Student: The target is a DUF4468 domain-containing protein from Chitinophaga.

Target sequence: MNKTMCLLACILLTAMTVAAQNKASIREAVGQINRDSTLKQVSLMNEDWMKEMSDGGGSLTGYYKNKLLVKAVRWIGYSSGVEVVEFYFKNNELIFVYEQSDVFYYDEKKGALRTDSLERNFEGRYYFFRKKMIDNTTLGHNRFEDDTLDPEKVWPKEAATCRRLLARRVPR

Starting nanobody, numbered sequentially: QVQLVESGGGLVQAGGSLRLSCAASGFPGRLYNSYWYRQAPGKEREWVAAIEVPFGTIEYADSVKGRFTISRDNAKNTVYLQMNSLKPEDTAVYYCYVNVAQTYWGQGTQVTVSA

A model of the two together, with the target as the first chain:
Amino acid sequence: MNKTMCLLACILLTAMTVAAQNKASIREAVGQINRDSTLKQVSLMNEDWMKEMSDGGGSLTGYYKNKLLVKAVRWIGYSSGVEVVEFYFKNNELIFVYEQSDVFYYDEKKGALRTDSLERNFEGRYYFFRKKMIDNTTLGHNRFEDDTLDPEKVWPKEAATCRRLLARRVPR
Amino acid sequence: QVQLVESGGGLVQAGGSLRLSCAASGFPGRLYNSYWYRQAPGKEREWVAAIEVPFGTIEYADSVKGRFTISRDNAKNTVYLQMNSLKPEDTAVYYCYVNVAQTYWGQGTQVTVSA
């Protein structure tokens, strides 16, 4: 065994052990939530939660284990496409955000959107531990390319808003 | 509006193969987690296989690893379960389950594996 490669591997493992273990634990928790078919769900539709309606309306769905919110899904239809954001919680703390956006195809010849055809615009994965964003990965372009928006601050605020809206339907 | 329809079940001898299909309508196929569950008579419904969109991962219950394969054809909005080396213990009603904004179940398709 090469001593230099062994030492370098030990250093890298030590430096990344906590972050890698937290990410693995988060992935496992998200998988368990999504595979749990016994979760109770509550959905708020359109005006039940949206102050100003989007063109395609929207839904906000909460998933509960023993009255504890473990997942919230925010679905919003726009004239240009669809946005889905999934918030995951463990012990009342945000652990993960999954962001998806698809857009309708624009037919230049007809000057109109083809609402029967969707293209993936972006997706994002944001890992949280103790209110800090420990990692993220994105594919495509989203609002966080704007230097004035920080996903570490934005996602917990939006998750808290979703939790507050859902709590009006499910007593704690 | 959202509907899931399973098909492909039937009677097969032990060691044989079946391919289950779950055709979905009413939502885009690339936006949801897809699962297969099964329920044997007198038992609780149990998870079998998953395609988990947030991580792009495929997972299996230990009892089916190496024998079953889940896949998805996004163009057809259809999820498959290829079941090989079937055992009598695999006899159950198989259900498609998806989640996106809300959760949806199919009606189930019977798989019977004779000794």

Tutor: All structures and binding outcomes here are predictions, with no measurements behind them.

Student: What does the first trial do with binder mutations Tyr35Thr, Val53Leu, Phe55His and Asn99Asp?

Tutor: Tyr35 rests against the target's Asn34 and Arg35. In CDR2, Val53 touches target Tyr98, and Phe55 meets target Arg27, Val30, Phe96 and Tyr127. Asn99, in CDR3, hydrogen-bonds to target Asn34 and Lys71. Predicted affinity falls sharply. No reliable binding pose emerges, so the cause is unclear, though polar histidine may suit Phe55's largely hydrophobic patch poorly.

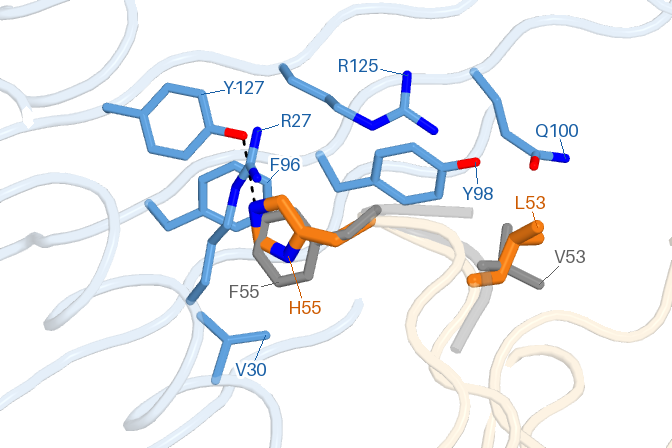
Phe55His and Val53Leu near target Phe96 and Tyr98, with old side chains gray, new ones orange and target residues blue. Throughout, dashed lines are the polar contacts of just the one model drawn; the description keeps to bonds found in a majority of the models.

Student: What about Glu52Gln, Phe55Met and Val100Pro?

Tutor: In the template, our best design so far, Glu52 forms a salt bridge with target Arg35, Phe55 covers its patch, and Val100 grazes target Tyr63 and Val73. The set is computed to be strongly unfavorable. Met55 keeps phenylalanine's partners, while neutral Gln52 trades the bridge for hydrogen bonds to target Gly31 and Asn34. That trade may be costly, although binder Glu59 takes over pairing with the arginine.

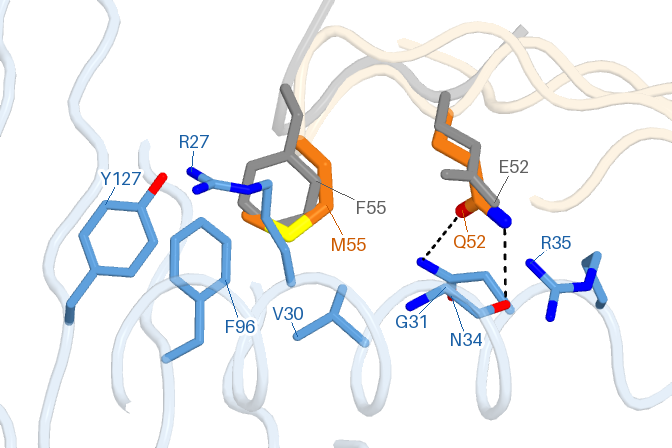
Phe55Met and Glu52Gln with target Phe96, Gly31, Asn34 and Arg35.

Student: And Phe55His with Tyr97Pro and Val100Arg?

Tutor: Unlike Phe55, Tyr97 and Val100 only skim the target, Tyr97 around target Asn34. These mutations are predicted to impair binding severely, and the pose becomes uncertain. Proline could distort the strand leading into CDR3, so histidine need not be responsible.

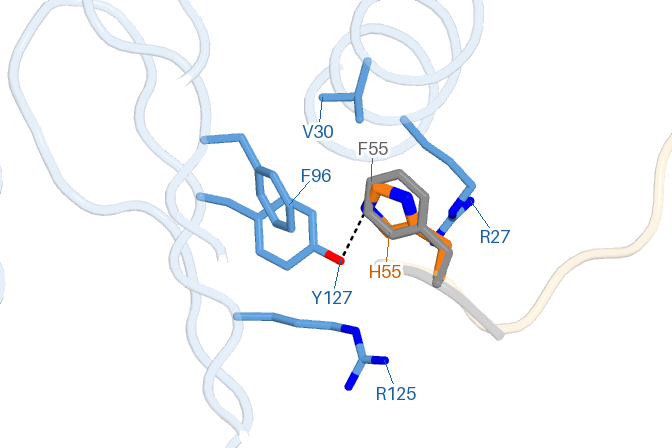
Phe55His beside target Val30, Phe96 and Tyr127.

Student: How do Arg30Ser, Asn33Asp, Phe55Val and Val100Met fare?

Tutor: Besides Phe55's patch and Val100's light contact, this involves CDR1, where Arg30 lies against target Arg120 and Asn33 brushes target Lys71. Predicted affinity drops steeply, with no dependable pose. Valine may be too short to replace the ring, but it is one change among four.

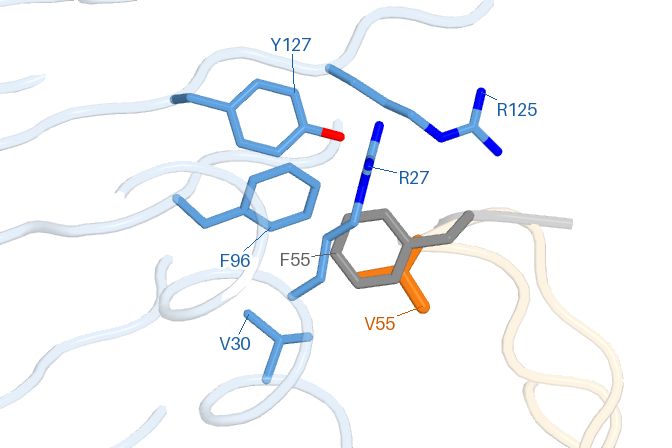
Phe55Val beside target Arg27, Val30 and Phe96.

Student: Suppose we take Phe55Glu, Asn99Lys, Ala101Thr and Thr103Ile?

Tutor: Phe55 and Asn99 sit as before. The backbone of Ala101 hydrogen-bonds to target Thr61 and Tyr63, and that of Thr103 to target Gln41. The combination is computed to be highly unfavorable and cannot be placed reliably. Plausibly, Glu55 brings charge into a greasy site while Lys99 is repelled by target Lys71.

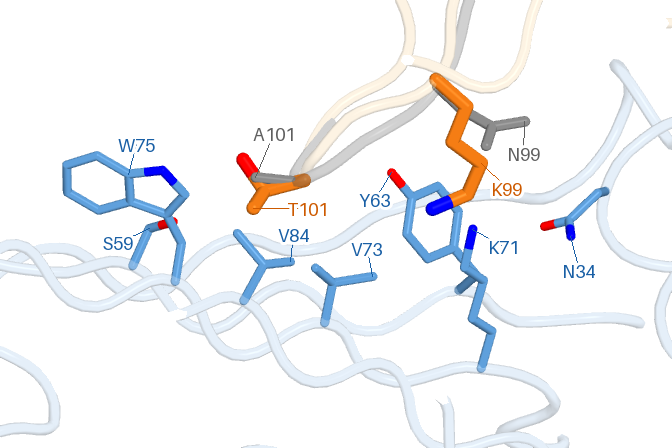
Ala101Thr and Asn99Lys, overlaid on the template's pose, near target Tyr63, Lys71 and Trp75.

Student: What happens with Leu31Arg, Asn33Tyr, Asn99Asp and Ala101Arg?

Tutor: Leu31 has no consistent partner, Asn33 has only glancing ones, Asn99 makes its hydrogen bonds, and Ala101 nestles against target Trp75. Predicted affinity falls a long way. Without a trustworthy pose, crowding by arginine in alanine's place is only a guess.

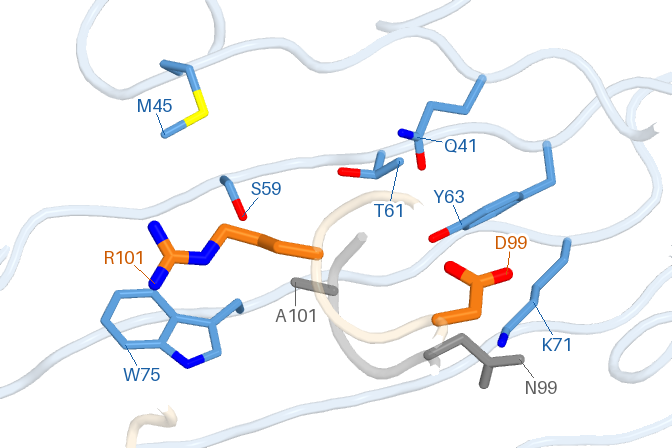
Ala101Arg and Asn99Asp, overlaid on the template's pose, near target Thr61, Lys71 and Trp75.

Student: How about Val100Tyr, Gln102Lys and Thr103Ser?

Tutor: Val100 has little contact, Gln102 hydrogen-bonds to target Ser43 and Tyr63, and Thr103 engages target Gln41 and Tyr63. The trio is predicted to improve binding and becomes the template. Tyr100 lies against target Trp75 and Val84 and hydrogen-bonds to the tryptophan, while Ser103 adds hydrogen bonds to target Tyr63. These gains apparently outweigh Lys102 giving up glutamine's bonds.

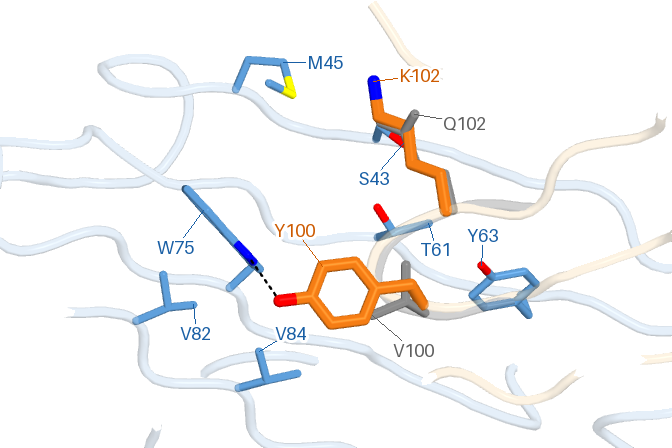
Gln102Lys and Val100Tyr with target Ser43, Tyr63, Trp75 and Val84.

Student: From there, what do Gly29Ser, Leu31Asn, Pro54Ile and Asn99Gln do?

Tutor: Gly29 skims target Leu118, Leu31 now touches target Arg120, Pro54 sits on target Phe96 and Tyr98, and Asn99 bonds to the target's Asn34 backbone. Predicted affinity rises, and all four are carried forward. Ile54 reaches target Tyr88 as well, Gln99 adds side-chain contact with target Asn34, and Ser29 makes backbone bonds with target Asp116 and Leu118. Asn31 loses contact, so the benefit probably comes from the others.

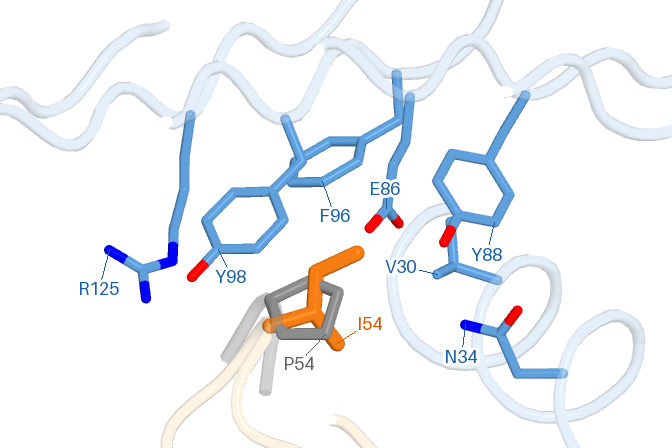
Pro54Ile among target Tyr88, Phe96 and Tyr98.

Student: What if Ser29Asp accompanies the reversions Gln99Asn and Tyr100Val?

Tutor: Those three hold the target's Asp116 and Leu118 backbone, Asn34 and Trp75, respectively. The change is computed to be very unfavorable. Asn99 retains glutamine's contacts, but Val100 loses the tryptophan and Asp29 comes near the like-charged target Asp102. Either could explain the drop.

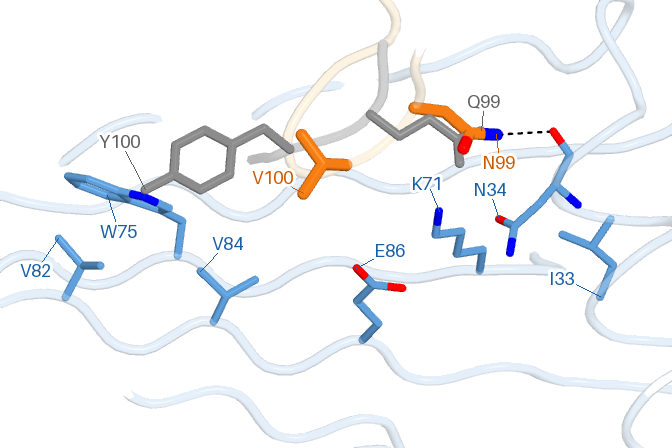
Tyr100Val and Gln99Asn near target Trp75, Val84 and Asn34.

Student: And Ser29Asp with Tyr35Phe and Phe55Asp?

Tutor: Ser29 makes its backbone bonds, Tyr35 leans on target Asn34 and Arg35, and Phe55 covers target Arg27, Val30 and Phe96. This is predicted to impair binding greatly. Phe35 preserves the packing, but Asp29 loses the bonds and Asp55 hardly engages the target. Nearby target arginines apparently cannot make a small acid a substitute for the ring.

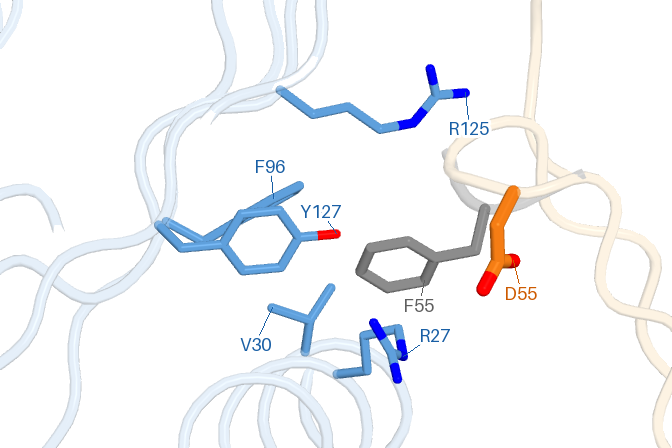
Phe55Asp near target Arg27, Phe96 and Arg125.

Student: Where do Glu52Leu, Ile54Gly and Tyr97Phe lead?

Tutor: Glu52 pairs with target Arg35, Ile54 contacts target Tyr88, Phe96 and Tyr98, and Tyr97 just brushes target Asn34. Predicted affinity falls heavily. Leu52 cannot form the bridge, Gly54 keeps only a backbone bond to target Arg125, and Phe97 has no steady partner. The lost charge pair and packing probably both matter.

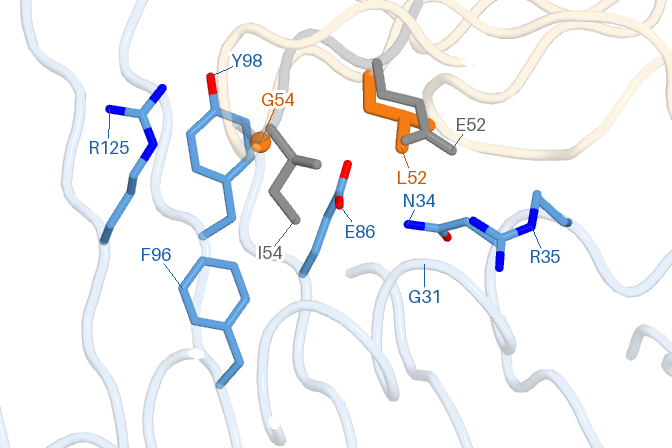
Ile54Gly and Glu52Leu with target Phe96, Tyr98 and Arg35.

Student: What comes of Asn31Leu, Val53Ile and Gly56Asp?

Tutor: Asn31 scarcely reaches target Arg120, Val53 makes a backbone bond to target Arg125, and Gly56 has no stable contact. The set is computed to be favorable, making it the template. The restored Leu31 fits against target Asp102, Leu118 and Arg120, while Ile53 adds packing and a backbone bond with target Tyr98. Asp56 has no steady partner, so the hydrophobic pair is the likelier source.

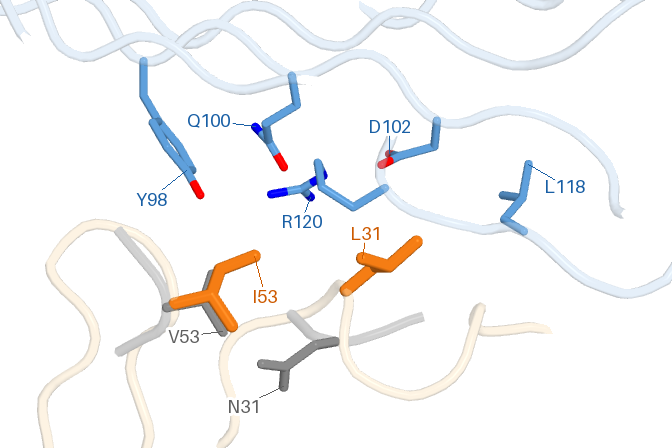
Val53Ile and Asn31Leu with target Tyr98, Asp102, Leu118 and Arg120.

Student: How do Tyr100Phe, Lys102Arg and Ser103Pro compare with that?

Tutor: Tyr100 holds target Trp75, Lys102 lies along target Ser43 and Met45, and Ser103 hydrogen-bonds to target Gln41 and Tyr63. Predicted affinity is much lower. Phe100 lacks the hydroxyl and sits loosely, Arg102 makes only slight contact, and Pro103 packs without hydrogen bonding. Proline has no backbone NH, which may undermine pairing with the target's strands.

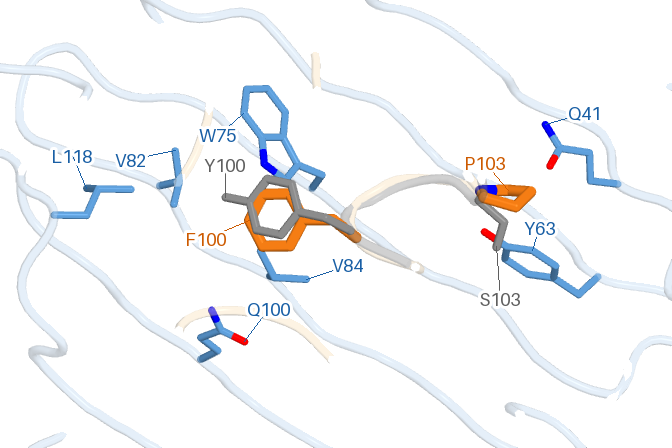
Tyr100Phe and Ser103Pro near target Trp75, Gln41 and Tyr63.

Student: What about Pro28Gly, Glu52Ser and Ile53Tyr?

Tutor: Pro28 rests on target Leu118, Glu52 bridges to target Arg35, and Ile53 lies on target Tyr98. Together the mutations are predicted to impair binding substantially. All three interactions fade, and binder Leu31 loses packing too. Binder Glu59 again picks up the arginine, seemingly without making up the loss.

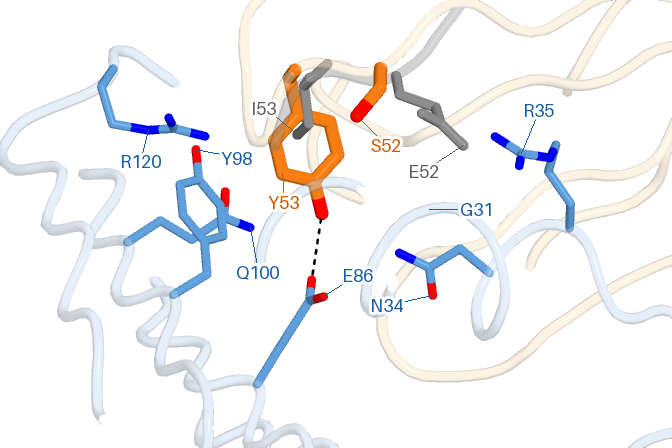
Ile53Tyr and Glu52Ser near target Tyr98 and Arg35.

Student: And Ile53Tyr with Ile54Met and Phe55Asp?

Tutor: These neighbors cover the target's Tyr88, Phe96, Tyr98 and Tyr127 between them. Replacing them is computed to be deeply unfavorable, leaving no credible pose. Disrupted hydrophobic packing is a reasonable suspicion, but there are no new contacts to check.

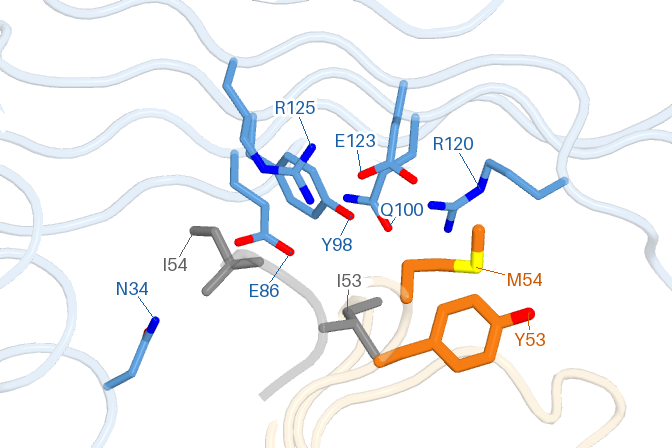
Ile54Met and Ile53Tyr, overlaid on the template's pose, near target Tyr98 and Arg125.

Student: What follows from Ile53Leu, Tyr100Val and Lys102Thr?

Tutor: The originals contact target Tyr98, target Trp75 and Val84, and target Ser43 and Met45, respectively. Predicted affinity declines sharply. Leu53 loses its aromatic partner despite matching isoleucine's size, hinting that branching matters. Val100 no longer reaches the tryptophan, and Thr102 touches target Thr61 instead.

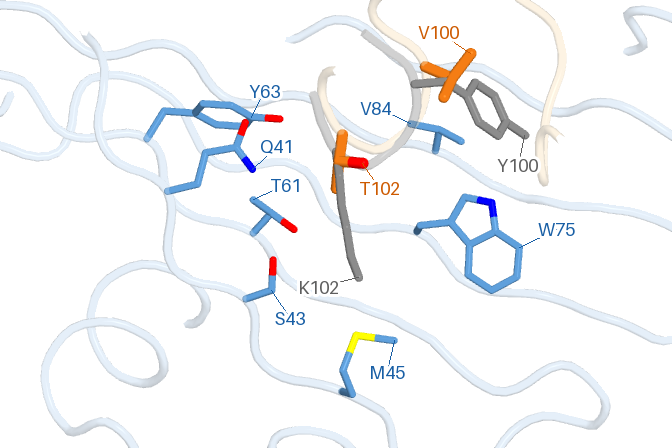
Lys102Thr and Tyr100Val near target Met45, Thr61 and Trp75.

Student: How does the design respond to Leu31Pro, Phe55Tyr and Tyr100Asn?

Tutor: Leu31 sits by target Leu118, Phe55 fills its patch, and Tyr100 grips target Trp75. The mutations are predicted to impair binding considerably. Pro31 and Asn100 keep little contact, and Tyr55 loses target Val30 and Arg125. Lost packing at any of these sites could be responsible.

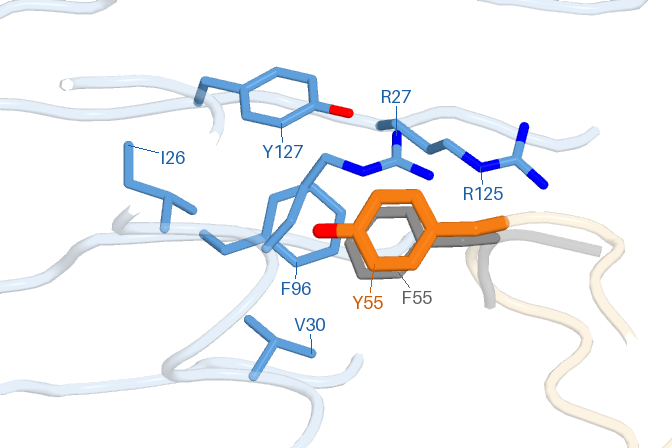
Phe55Tyr with target Arg27, Val30, Phe96 and Tyr127.

Student: And Pro28Ile, Ile53Val and Tyr100Arg?

Tutor: The template's residues there meet target Leu118, Tyr98 and Trp75, respectively. The result is computed to be markedly unfavorable. Ile28 shifts to target Asp116, Val53 keeps only its backbone bond to target Arg125, and Arg100 merely grazes target Val73. Length alone seems not to replace tyrosine's ring and hydroxyl.

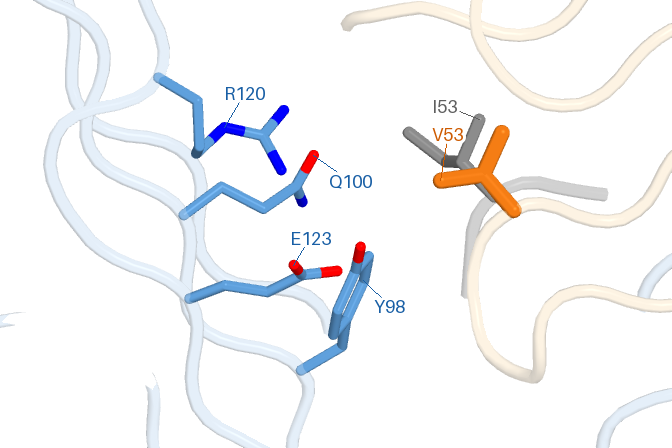
Ile53Val near target Tyr98 and Arg120.

Student: Which design comes out best overall?

Tutor: The template carrying Gly29Ser, Val53Ile, Pro54Ile, Gly56Asp, Asn99Gln, Val100Tyr, Gln102Lys and Thr103Ser. Its predicted affinity is far above the starting nanobody's, and its interface is modelled with confidence.

Final sequence: QVQLVESGGGLVQAGGSLRLSCAASGFPSRLYNSYWYRQAPGKEREWVAAIEIIFDTIEYADSVKGRFTISRDNAKNTVYLQMNSLKPEDTAVYYCYVQYAKSYWGQGTQVTVSA

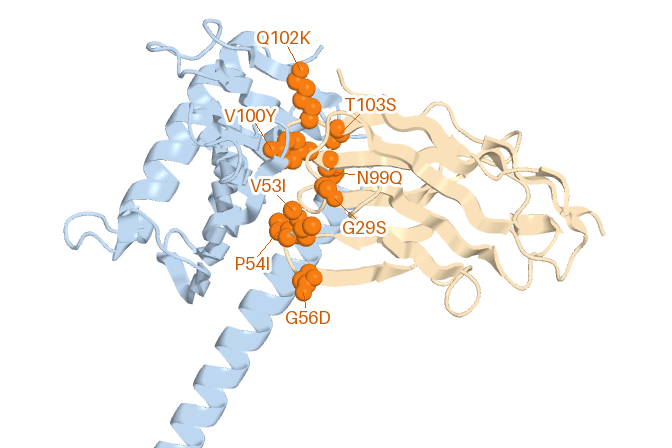
The final complex, with the target pale blue, the binder pale orange and side chains differing from the start as orange spheres.

Student: So what does this target want from a binder?

Tutor: The predictions favor hydrophobic Ile53, Ile54 and Phe55 over the target's aromatic patch around Phe96 and Tyr98, with acidic Glu52 pairing with target Arg35. In CDR3, they favor Gln99 at target Asn34, Tyr100's ring and hydroxyl beside small Ala101 at target Trp75, long Lys102 along target Met45, and Ser103 hydrogen-bonding to target Gln41 and Tyr63. In CDR1, Pro28 and Leu31 cover target Leu118, while Tyr35 joins framework Tyr37 and Trp47 around target Arg35.

They disfavor designs that replace Glu52, Phe55 or Tyr100, put an acid at binder position 29, or introduce proline into CDR3. Because the mutations always came in groups, each single-residue preference remains an inference.